# Designing a nanobody against a Natrinema protein

The target is a halobacterial output domain-containing protein from Natrinema.

Target sequence: MTGNDSSSTTNSRDDDSAGGFYTVHCDWNSTDSPSSAVVRAVADVTGRDVTAIQPLYEAIDPDALDRFLTHGKASARPRMLSFRFEHCDVTVDAEGRIDIKRLE

Starting nanobody, numbered sequentially along the chain: QVQLQESGGGLVQAGGSLRLSCTTSGLVSSLTFVSWFRQAPGEEREFVGAISTWFDRTDYADSVKGRFTISRDNAKNTFYLQMNSLKTEDTAVYYCAATGARGGGPFDLEQYWGQGTQVTVSS

Predicted structure:
């Protein structure tokens, strides 16, 4: 796995980290919800089928995640969240970016 | 526990610059974000910017983007808010806050707060 994916779509993956650091870009306005995108991105990074990974709600409330990134007030708090899910460090923001680092 | 101490506030003329420091201590390896907020008298606390400790990603409020920069010095466990092109509207008490991966859930943001440092921008 080398180099960035320079595709013209808004849903691209960039796997150029020597440490397993991955970036996925999504469009919260025209594609999946943040919660759905996180599940698919983590499944893809870990090489597992979406049905084989733990339910997201065990790590973070999916509805709350979606509301925070799509409805939160920018002046009140940062519009990024970090949490652990499926042995990955995950950060997701309101701009559609998901950063994932496998911990094992 | 994480403790935060702000410093570097003061009086500065409009157009000037000021750098705030946030020194962190305690279980600092558990932090996921360090954030800056500000609050003027009679107003809501306002997000200024944040830096992810896991990925070194920064985010800024639109009102300060291009003028303020967050950076860190891991050797000193210190985060900085460099404020340039200051305006009278930037007058506020500035707080650093930190978010940890432990303790609360992922939505328990800004679990730790400093005492604040006053920034006053005169015209």
């Amino acid at each position: 796995m080398t180099g960035n994916d320079s595709s013209s779509t808004t849903n691209s993956r960039d796997d150029d980290s020597a440490g397993g650091f991955y970036t996925v870009h999504c469009d919260w306005n025209s594609t999946d919800s943040p919660s759905s995108a996180v599940v698919r991105a983590v499944a893809d990074v870990t090489g597992r089928d979406v049905t084989a990974i733990q339910p997201l709600y065990e790590a973070i409330d999916p509805d709350a995640l979606d509301r925070f990134l799509t409805h939160g007030k920018a002046s009140a708090r940062p519009r990024m969240l970090s949490f652990r899910f499926e042995h990955c460090d995950v950060t997701v923001d309101a701009e559609g970016r998901i950063d994932i680092k496998r911990l094992e | 526990q994480v403790q935060l101490q702000e410093s570097g506030g003061g009086l500065v003329q409009a157009g000037g610059s000021l750098r705030l420091s946030c020194t962190t201590s305690g279980l600092v390896s558990s932090l996921t974000f360090v954030s800056w907020f500000r609050q003027a008298p009679g107003e809501e606390r306002e997000f200024v910017g944040a830096i992810s400790t896991w990925f070194d990603r920064t985010d800024y409020a639109d009102s300060v983007k291009g003028r303020f920069t967050i950076s860190r010095d891991n050797a000193k466990n210190t985060f900085y808010l460099q404020m340039n092109s200051l305006k009278t509207e930037d007058t506020a008490v500035y707080y650093c806050a930190a978010t940890g991966a432990r303790g609360g859930g992922p939505f328990d943001l800004e679990q730790y707060w400093g005492q604040g440092t006053q920034v006053t921008v005169s015209s």

All structures and binding effects described here are predicted by computer, not measured in a laboratory.

## The CDR2 and CDR3 loops

How does the starting nanobody fare with F55->M in CDR2 and P106->R and F107->W in CDR3?

It ranks far lower. Binder F55 originally lies against target F21, D89, T91 and D99 through K101, while binder F107 meets a largely hydrophobic patch of target I60, A64, L65, F68 and L81. Either fit may be disturbed, but the new complex cannot be modelled reliably.

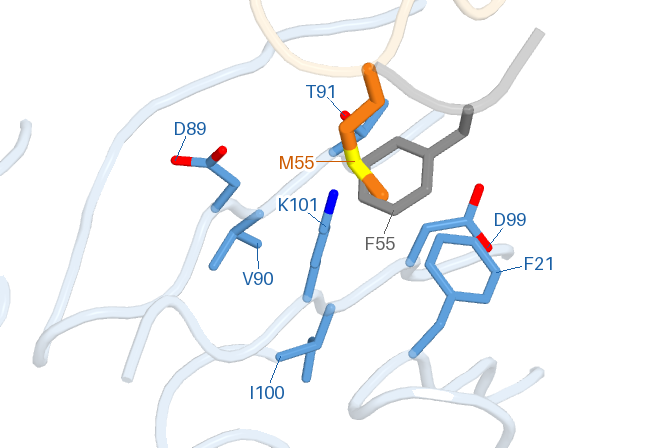
F55->M near target F21, T91 and K101, with the old side chain gray, the new one orange and target residues blue. Only one of the repeated predictions is pictured each time, with dashes for its possible hydrogen bonds; the text follows the consensus of the predictions, so the two can differ.

What happens with W54->E, R57->E and D59->I, all in CDR2?

Predicted affinity is far lower, and no dependable binding mode emerges. Binder W54 had covered target S82 through R84, D89 and V90, and binder R57 had formed a salt bridge with target D93. Glutamates near those target aspartates would plausibly be repelled.

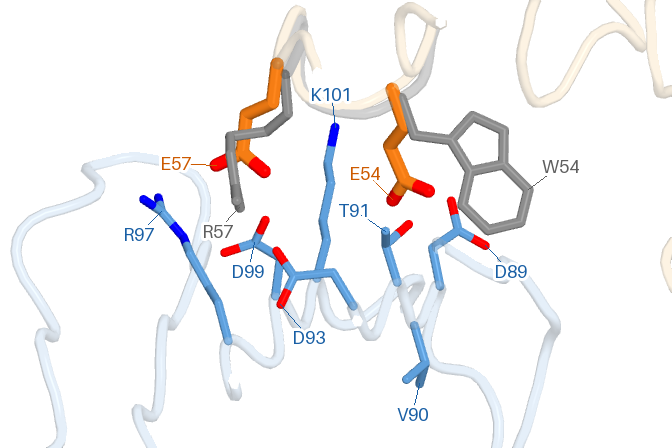
W54->E and R57->E laid onto the earlier pose, near target D89, D93 and D99.

Where does a design with D59->F, P106->I and F107->M rank?

Far lower than the current lead, with its placement uncertain. Binder D59 had only grazed target R79 and M80, and binder P106 had no lasting partner. Losing the F107 ring from the target's hydrophobic patch is therefore a possible cause, though it is not isolated.

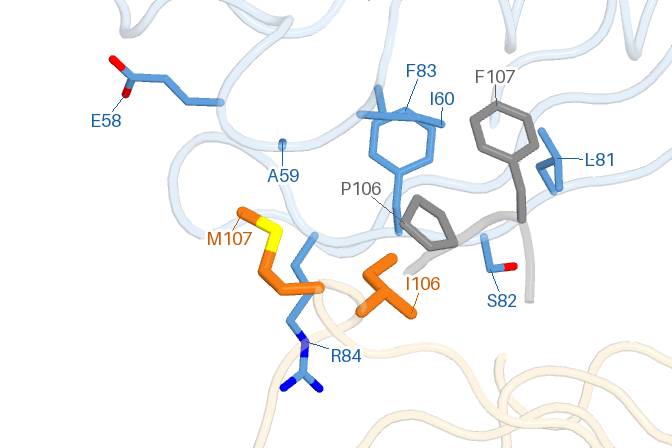
F107->M and P106->I laid onto the earlier pose, near target I60, L81 and F83.

## Around binder position 57

What does R57->S with F107->Y do?

Predicted affinity is much lower. Serine cannot keep the salt bridge to target D93, and tyrosine brings a polar hydroxyl to a mostly nonpolar patch. Either could matter, but the model does not settle where this design sits.

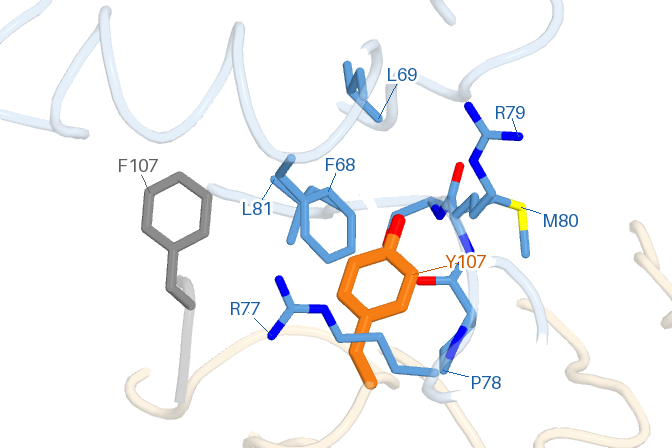
F107->Y overlaid on the earlier pose, beside target F68, P78 and L81.

How do S52->E and R57->E affect the design?

It ranks far lower and has no trustworthy pose. Binder S52 had no persistent contact, while reversing the charge at 57 would turn attraction to target D93 into repulsion. Two added acids probably suit this partly acidic surface poorly.

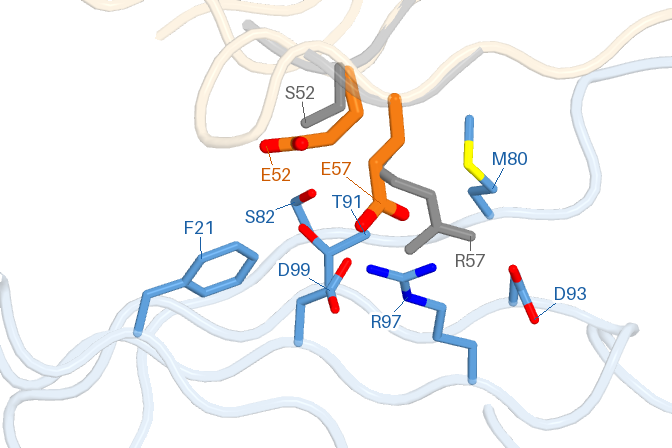
R57->E and S52->E overlaid on the earlier pose, near target T91, D93 and D99.

What follows from R57->V and D59->G?

A large fall in predicted affinity. Valine offers no charge to target D93, and glycine removes the side chain that had brushed target R79 and M80, perhaps also loosening the loop. The new contacts cannot be assigned.

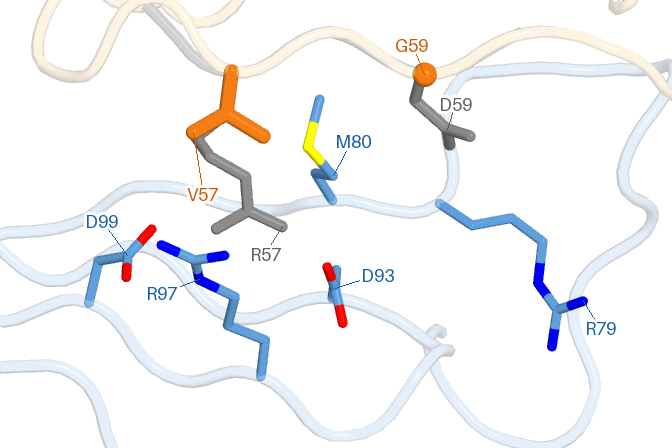
R57->V and D59->G placed on the earlier pose, near target R79, M80 and D93.

How does the combination of T32->Y in CDR1, R57->K and P106->V compare?

It ranks far lower, without a clear binding geometry. Lysine keeps the positive charge but may not reproduce arginine's reach toward target D93. Tyrosine also adds bulk where binder T32 had rested on target S82, so lysine cannot be singled out.

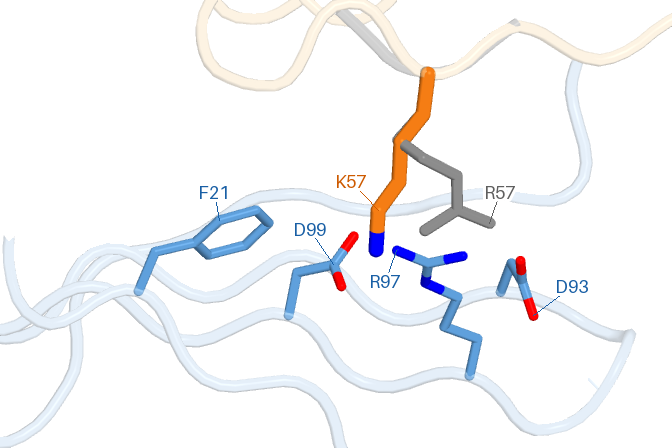
R57->K placed on the earlier pose, beside target D93, R97 and D99.

## Along the target's strands

What is the effect of F33->L in CDR1 with D59->K?

Predicted affinity is lower. Binder F33 had rested on target M80, L81 and S82, and leucine might cover them less well. The new lysine could also be repelled by target R79, but the modelled complex is too uncertain to check either idea.

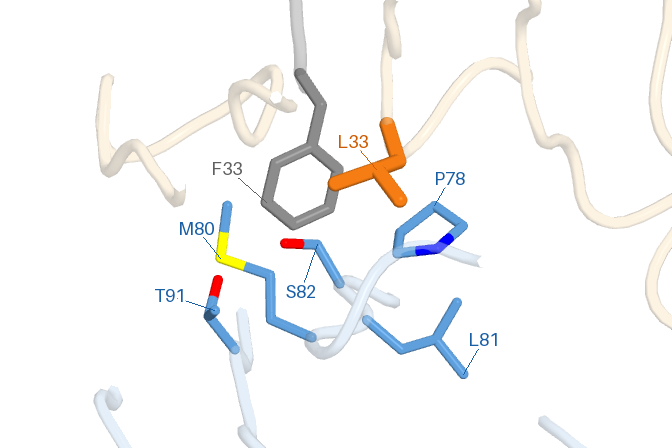
F33->L beside target M80, L81 and S82.

Where do S52->H, W54->I and P106->W leave the design?

It ranks lower than the current lead. Of the three original binder residues, only W54 had steady contacts, spanning the target strands around F83 and D89. Branched isoleucine may fit there less well than a flat ring, although no reliable structure shows this.

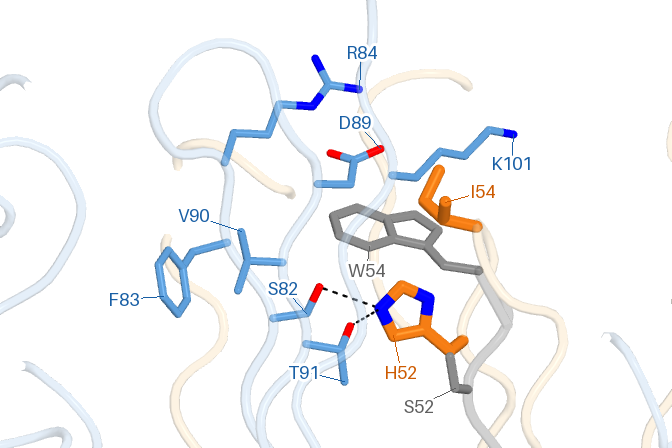
W54->I and S52->H near target S82, R84 and D89.

What about A50->V, F55->Y and L109->I?

Predicted affinity is far lower, and the pose is unresolved. Binder A50 had touched target P78, binder F55 had lain among target F21, T91 and their neighbours, and binder L109 had just reached target R77. The larger valine or the added hydroxyl may crowd a close fit.

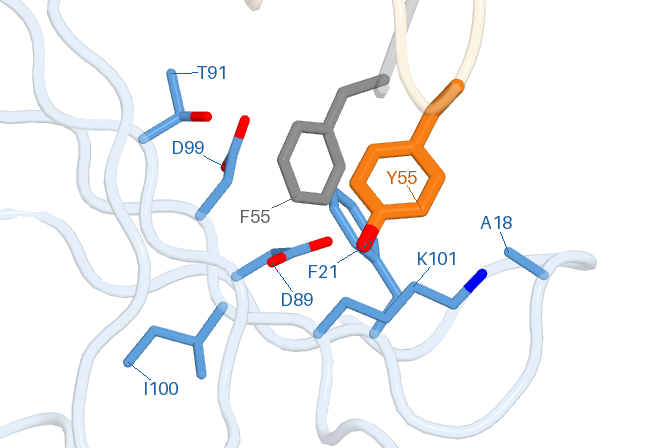
F55->Y among target F21, T91, D99 and K101.

How does a design carrying F33->M, W54->F and G104->P fare?

It ranks far higher and becomes the current lead, carrying all three mutations forward. The pose shifts. Binder M33 keeps target L81 but trades M80 and S82 for F68 and P78. Binder F54 still covers target S82 through R84 and D89, and adds backbone hydrogen bonds to S82 and T91. Binder P104, like the glycine before it, has no stable contact.

Binder T32 and T53 also gain backbone hydrogen bonds to target S82, while binder F107 leaves target I60, A64 and L65. A smaller ring and a flexible methionine may let the loops settle against the strands, and proline may stiffen CDR3, but the contributions cannot be separated.

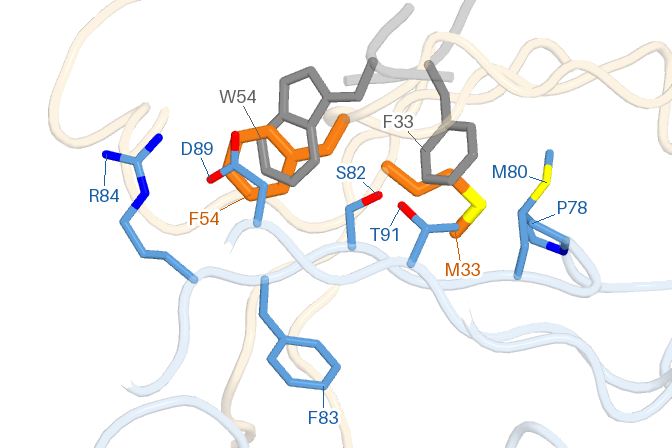
W54->F and F33->M near target P78, S82, F83 and T91.

What happens when S52->D and the CDR3 mutation E110->F are added?

Predicted affinity is higher, and both stay in the current lead. Binder S52 had been touching target M80, whereas D52 hydrogen-bonds to target T91. Binder F110 rests on target P78, where E110 had no regular partner. A short acceptor suits threonine's hydroxyl, and an aromatic ring suits proline, so either may help.

Elsewhere, binder S29 gains a backbone hydrogen bond to target R84, and the bonds to target S82 rearrange: binder T32 now uses its side chain, and binder T53 lets go.

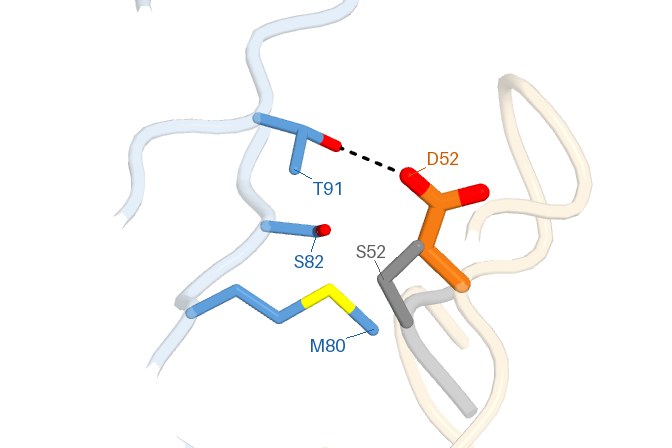
S52->D beside target M80, S82 and T91.

## CDR2 and its surroundings

How does the current lead respond to I51->F, F55->L and G103->S?

The resulting design ranks far lower. Binder L55 keeps target F21, T91 and D99 but loses D89, I100 and K101, suggesting that leucine underfills the site. Binder S103 lacks the backbone hydrogen bond that glycine made with target A59, and binder F51 loses a faint touch on target M80. Binder F54 also gives up part of its packing.

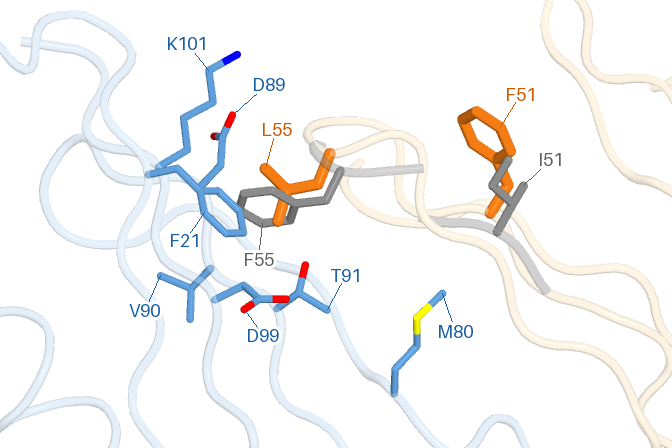
F55->L and I51->F near target F21, M80, T91 and D99.

What do two tyrosines, D59->Y and R102->Y, do to predicted affinity?

They lower it. In the current lead, binder D59 forms a salt bridge with target R79 and a hydrogen bond to its backbone. Y59 instead lies against target R79, M80 and D93, hydrogen-bonding to D93. Binder Y102 reaches target I60 and F83, where arginine had only skimmed E58 and A59. The added packing may not repay the lost charge pair.

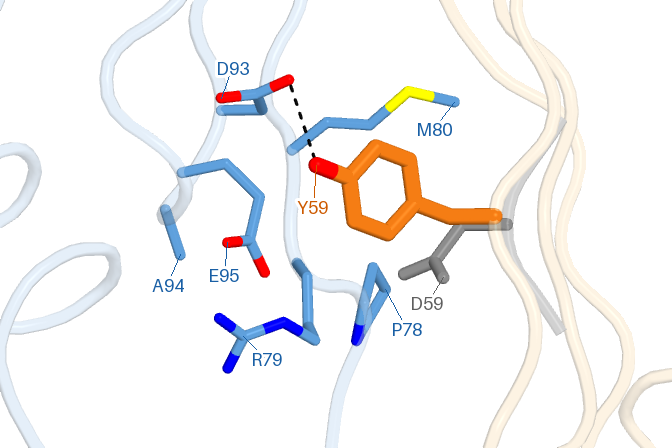
D59->Y beside target R79, M80 and D93.

Where does D52->Y with F54->R rank?

Far lower. Binder Y52 exchanges the hydrogen bond to target T91 for one to the backbone of target M80. Binder R54 gains a salt bridge with target D89, but loses most of the ring's packing and sits near the positive target R84. Those costs seem to outweigh the new bonds.

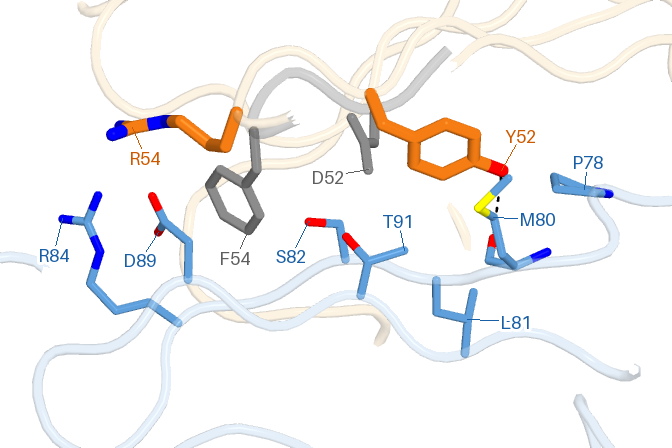
F54->R and D52->Y near target M80, R84, D89 and T91.

What comes of pairing D52->T with R102->Y?

Predicted affinity is much lower. Binder T52 touches target M80 and S82 but lacks aspartate's hydrogen bond to target T91, and this time binder Y102 finds no consistent partner. The bond from binder S29 to target R84 also disappears, so lost polar contacts are a plausible cause.

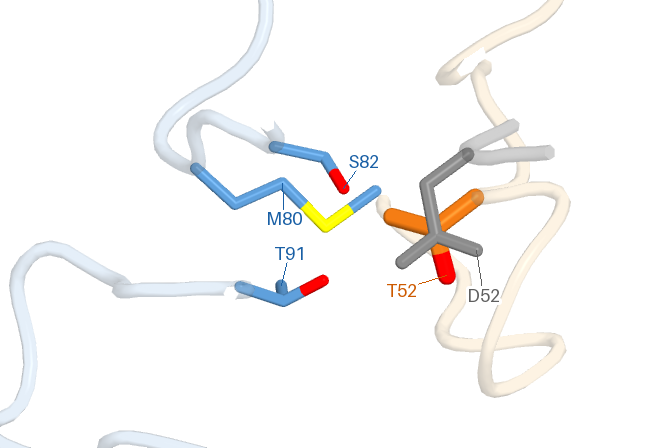
D52->T beside target M80, S82 and T91.

How do F54->N, A101->F and D108->Y fare together?

The design ranks far lower. Binder N54 hydrogen-bonds to target D89 but no longer covers target S82, F83, R84 or V90. Binder F101 presses on target R84, which alanine had only grazed, while binder position 108 stays out of steady contact. A small polar side chain appears to be a poor substitute for the ring.

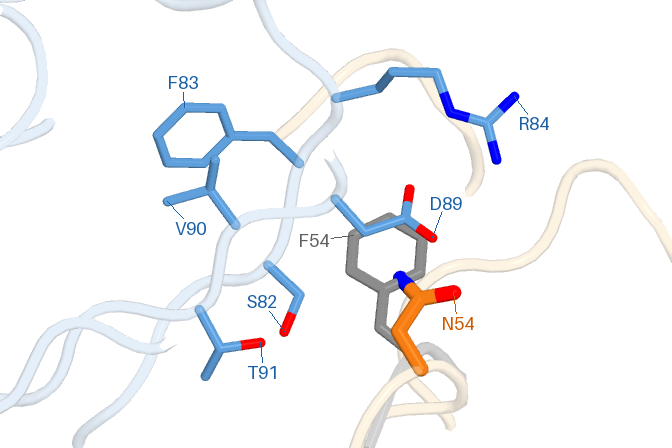
F54->N among target S82, F83, R84 and D89.

What results from F54->W together with D59->L?

Predicted affinity is far lower. Binder W54 keeps target S82, F83 and D89 but misses R84 and V90. Binder L59 touches target P78 and R79 without aspartate's salt bridge or hydrogen bond, and binder S29 and T32 lose their bonds to the target strand. Both the larger ring and the missing charge may contribute.

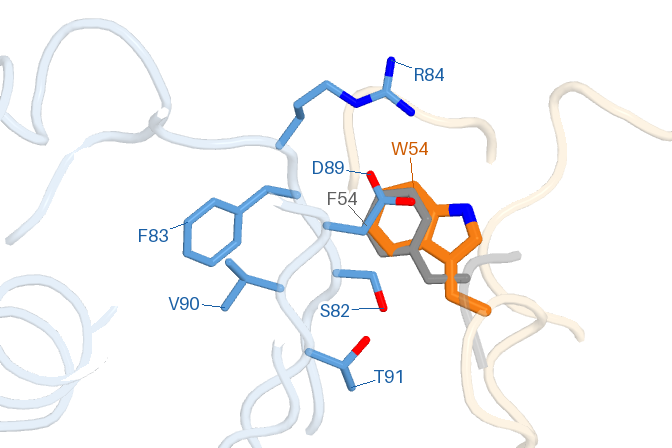
F54->W among target S82, F83, D89 and V90.

## The whole interface

The best design carries F33->M, S52->D, W54->F, G104->P and E110->F. It ranks far higher than the starting nanobody, and its interface is predicted with confidence.

Final sequence: QVQLQESGGGLVQAGGSLRLSCTTSGLVSSLTMVSWFRQAPGEEREFVGAIDTFFDRTDYADSVKGRFTISRDNAKNTFYLQMNSLKTEDTAVYYCAATGARGPGPFDLFQYWGQGTQVTVSS

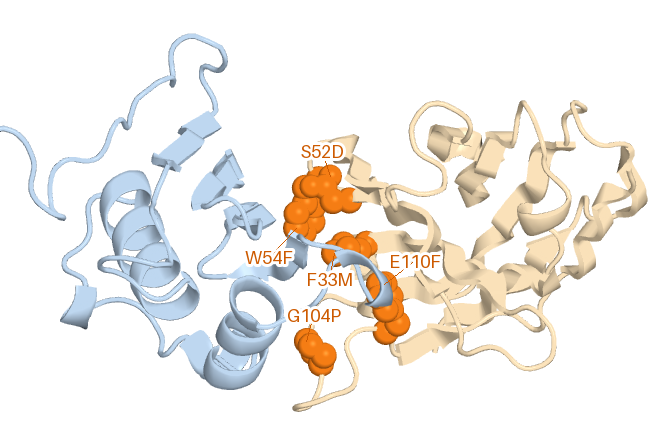
The final complex, with the target pale blue, the binder pale orange and side chains that differ from the start as orange spheres.

The predictions favor phenylalanines at binder positions 54 and 55, the first across target S82 through R84, D89 and V90, the second against target F21, T91 and D99 through K101. They also favor nonpolar packing around target P78, supplied by binder M33, F47, A50 and F110.

Polar contacts surround this packing. Binder D52 hydrogen-bonds to target T91, binder R57 pairs with target D93 and D99, and binder D59 pairs with target R79. Binder S29, T32 and G103 add hydrogen bonds involving backbone atoms.

Because every design changes several residues, preferences at single positions remain inferences. Within that limit, the predictions favor keeping R57 and both aspartates, avoiding charged, small polar or bulkier side chains at 54, and leaving F55 intact, even when a replacement looks chemically similar.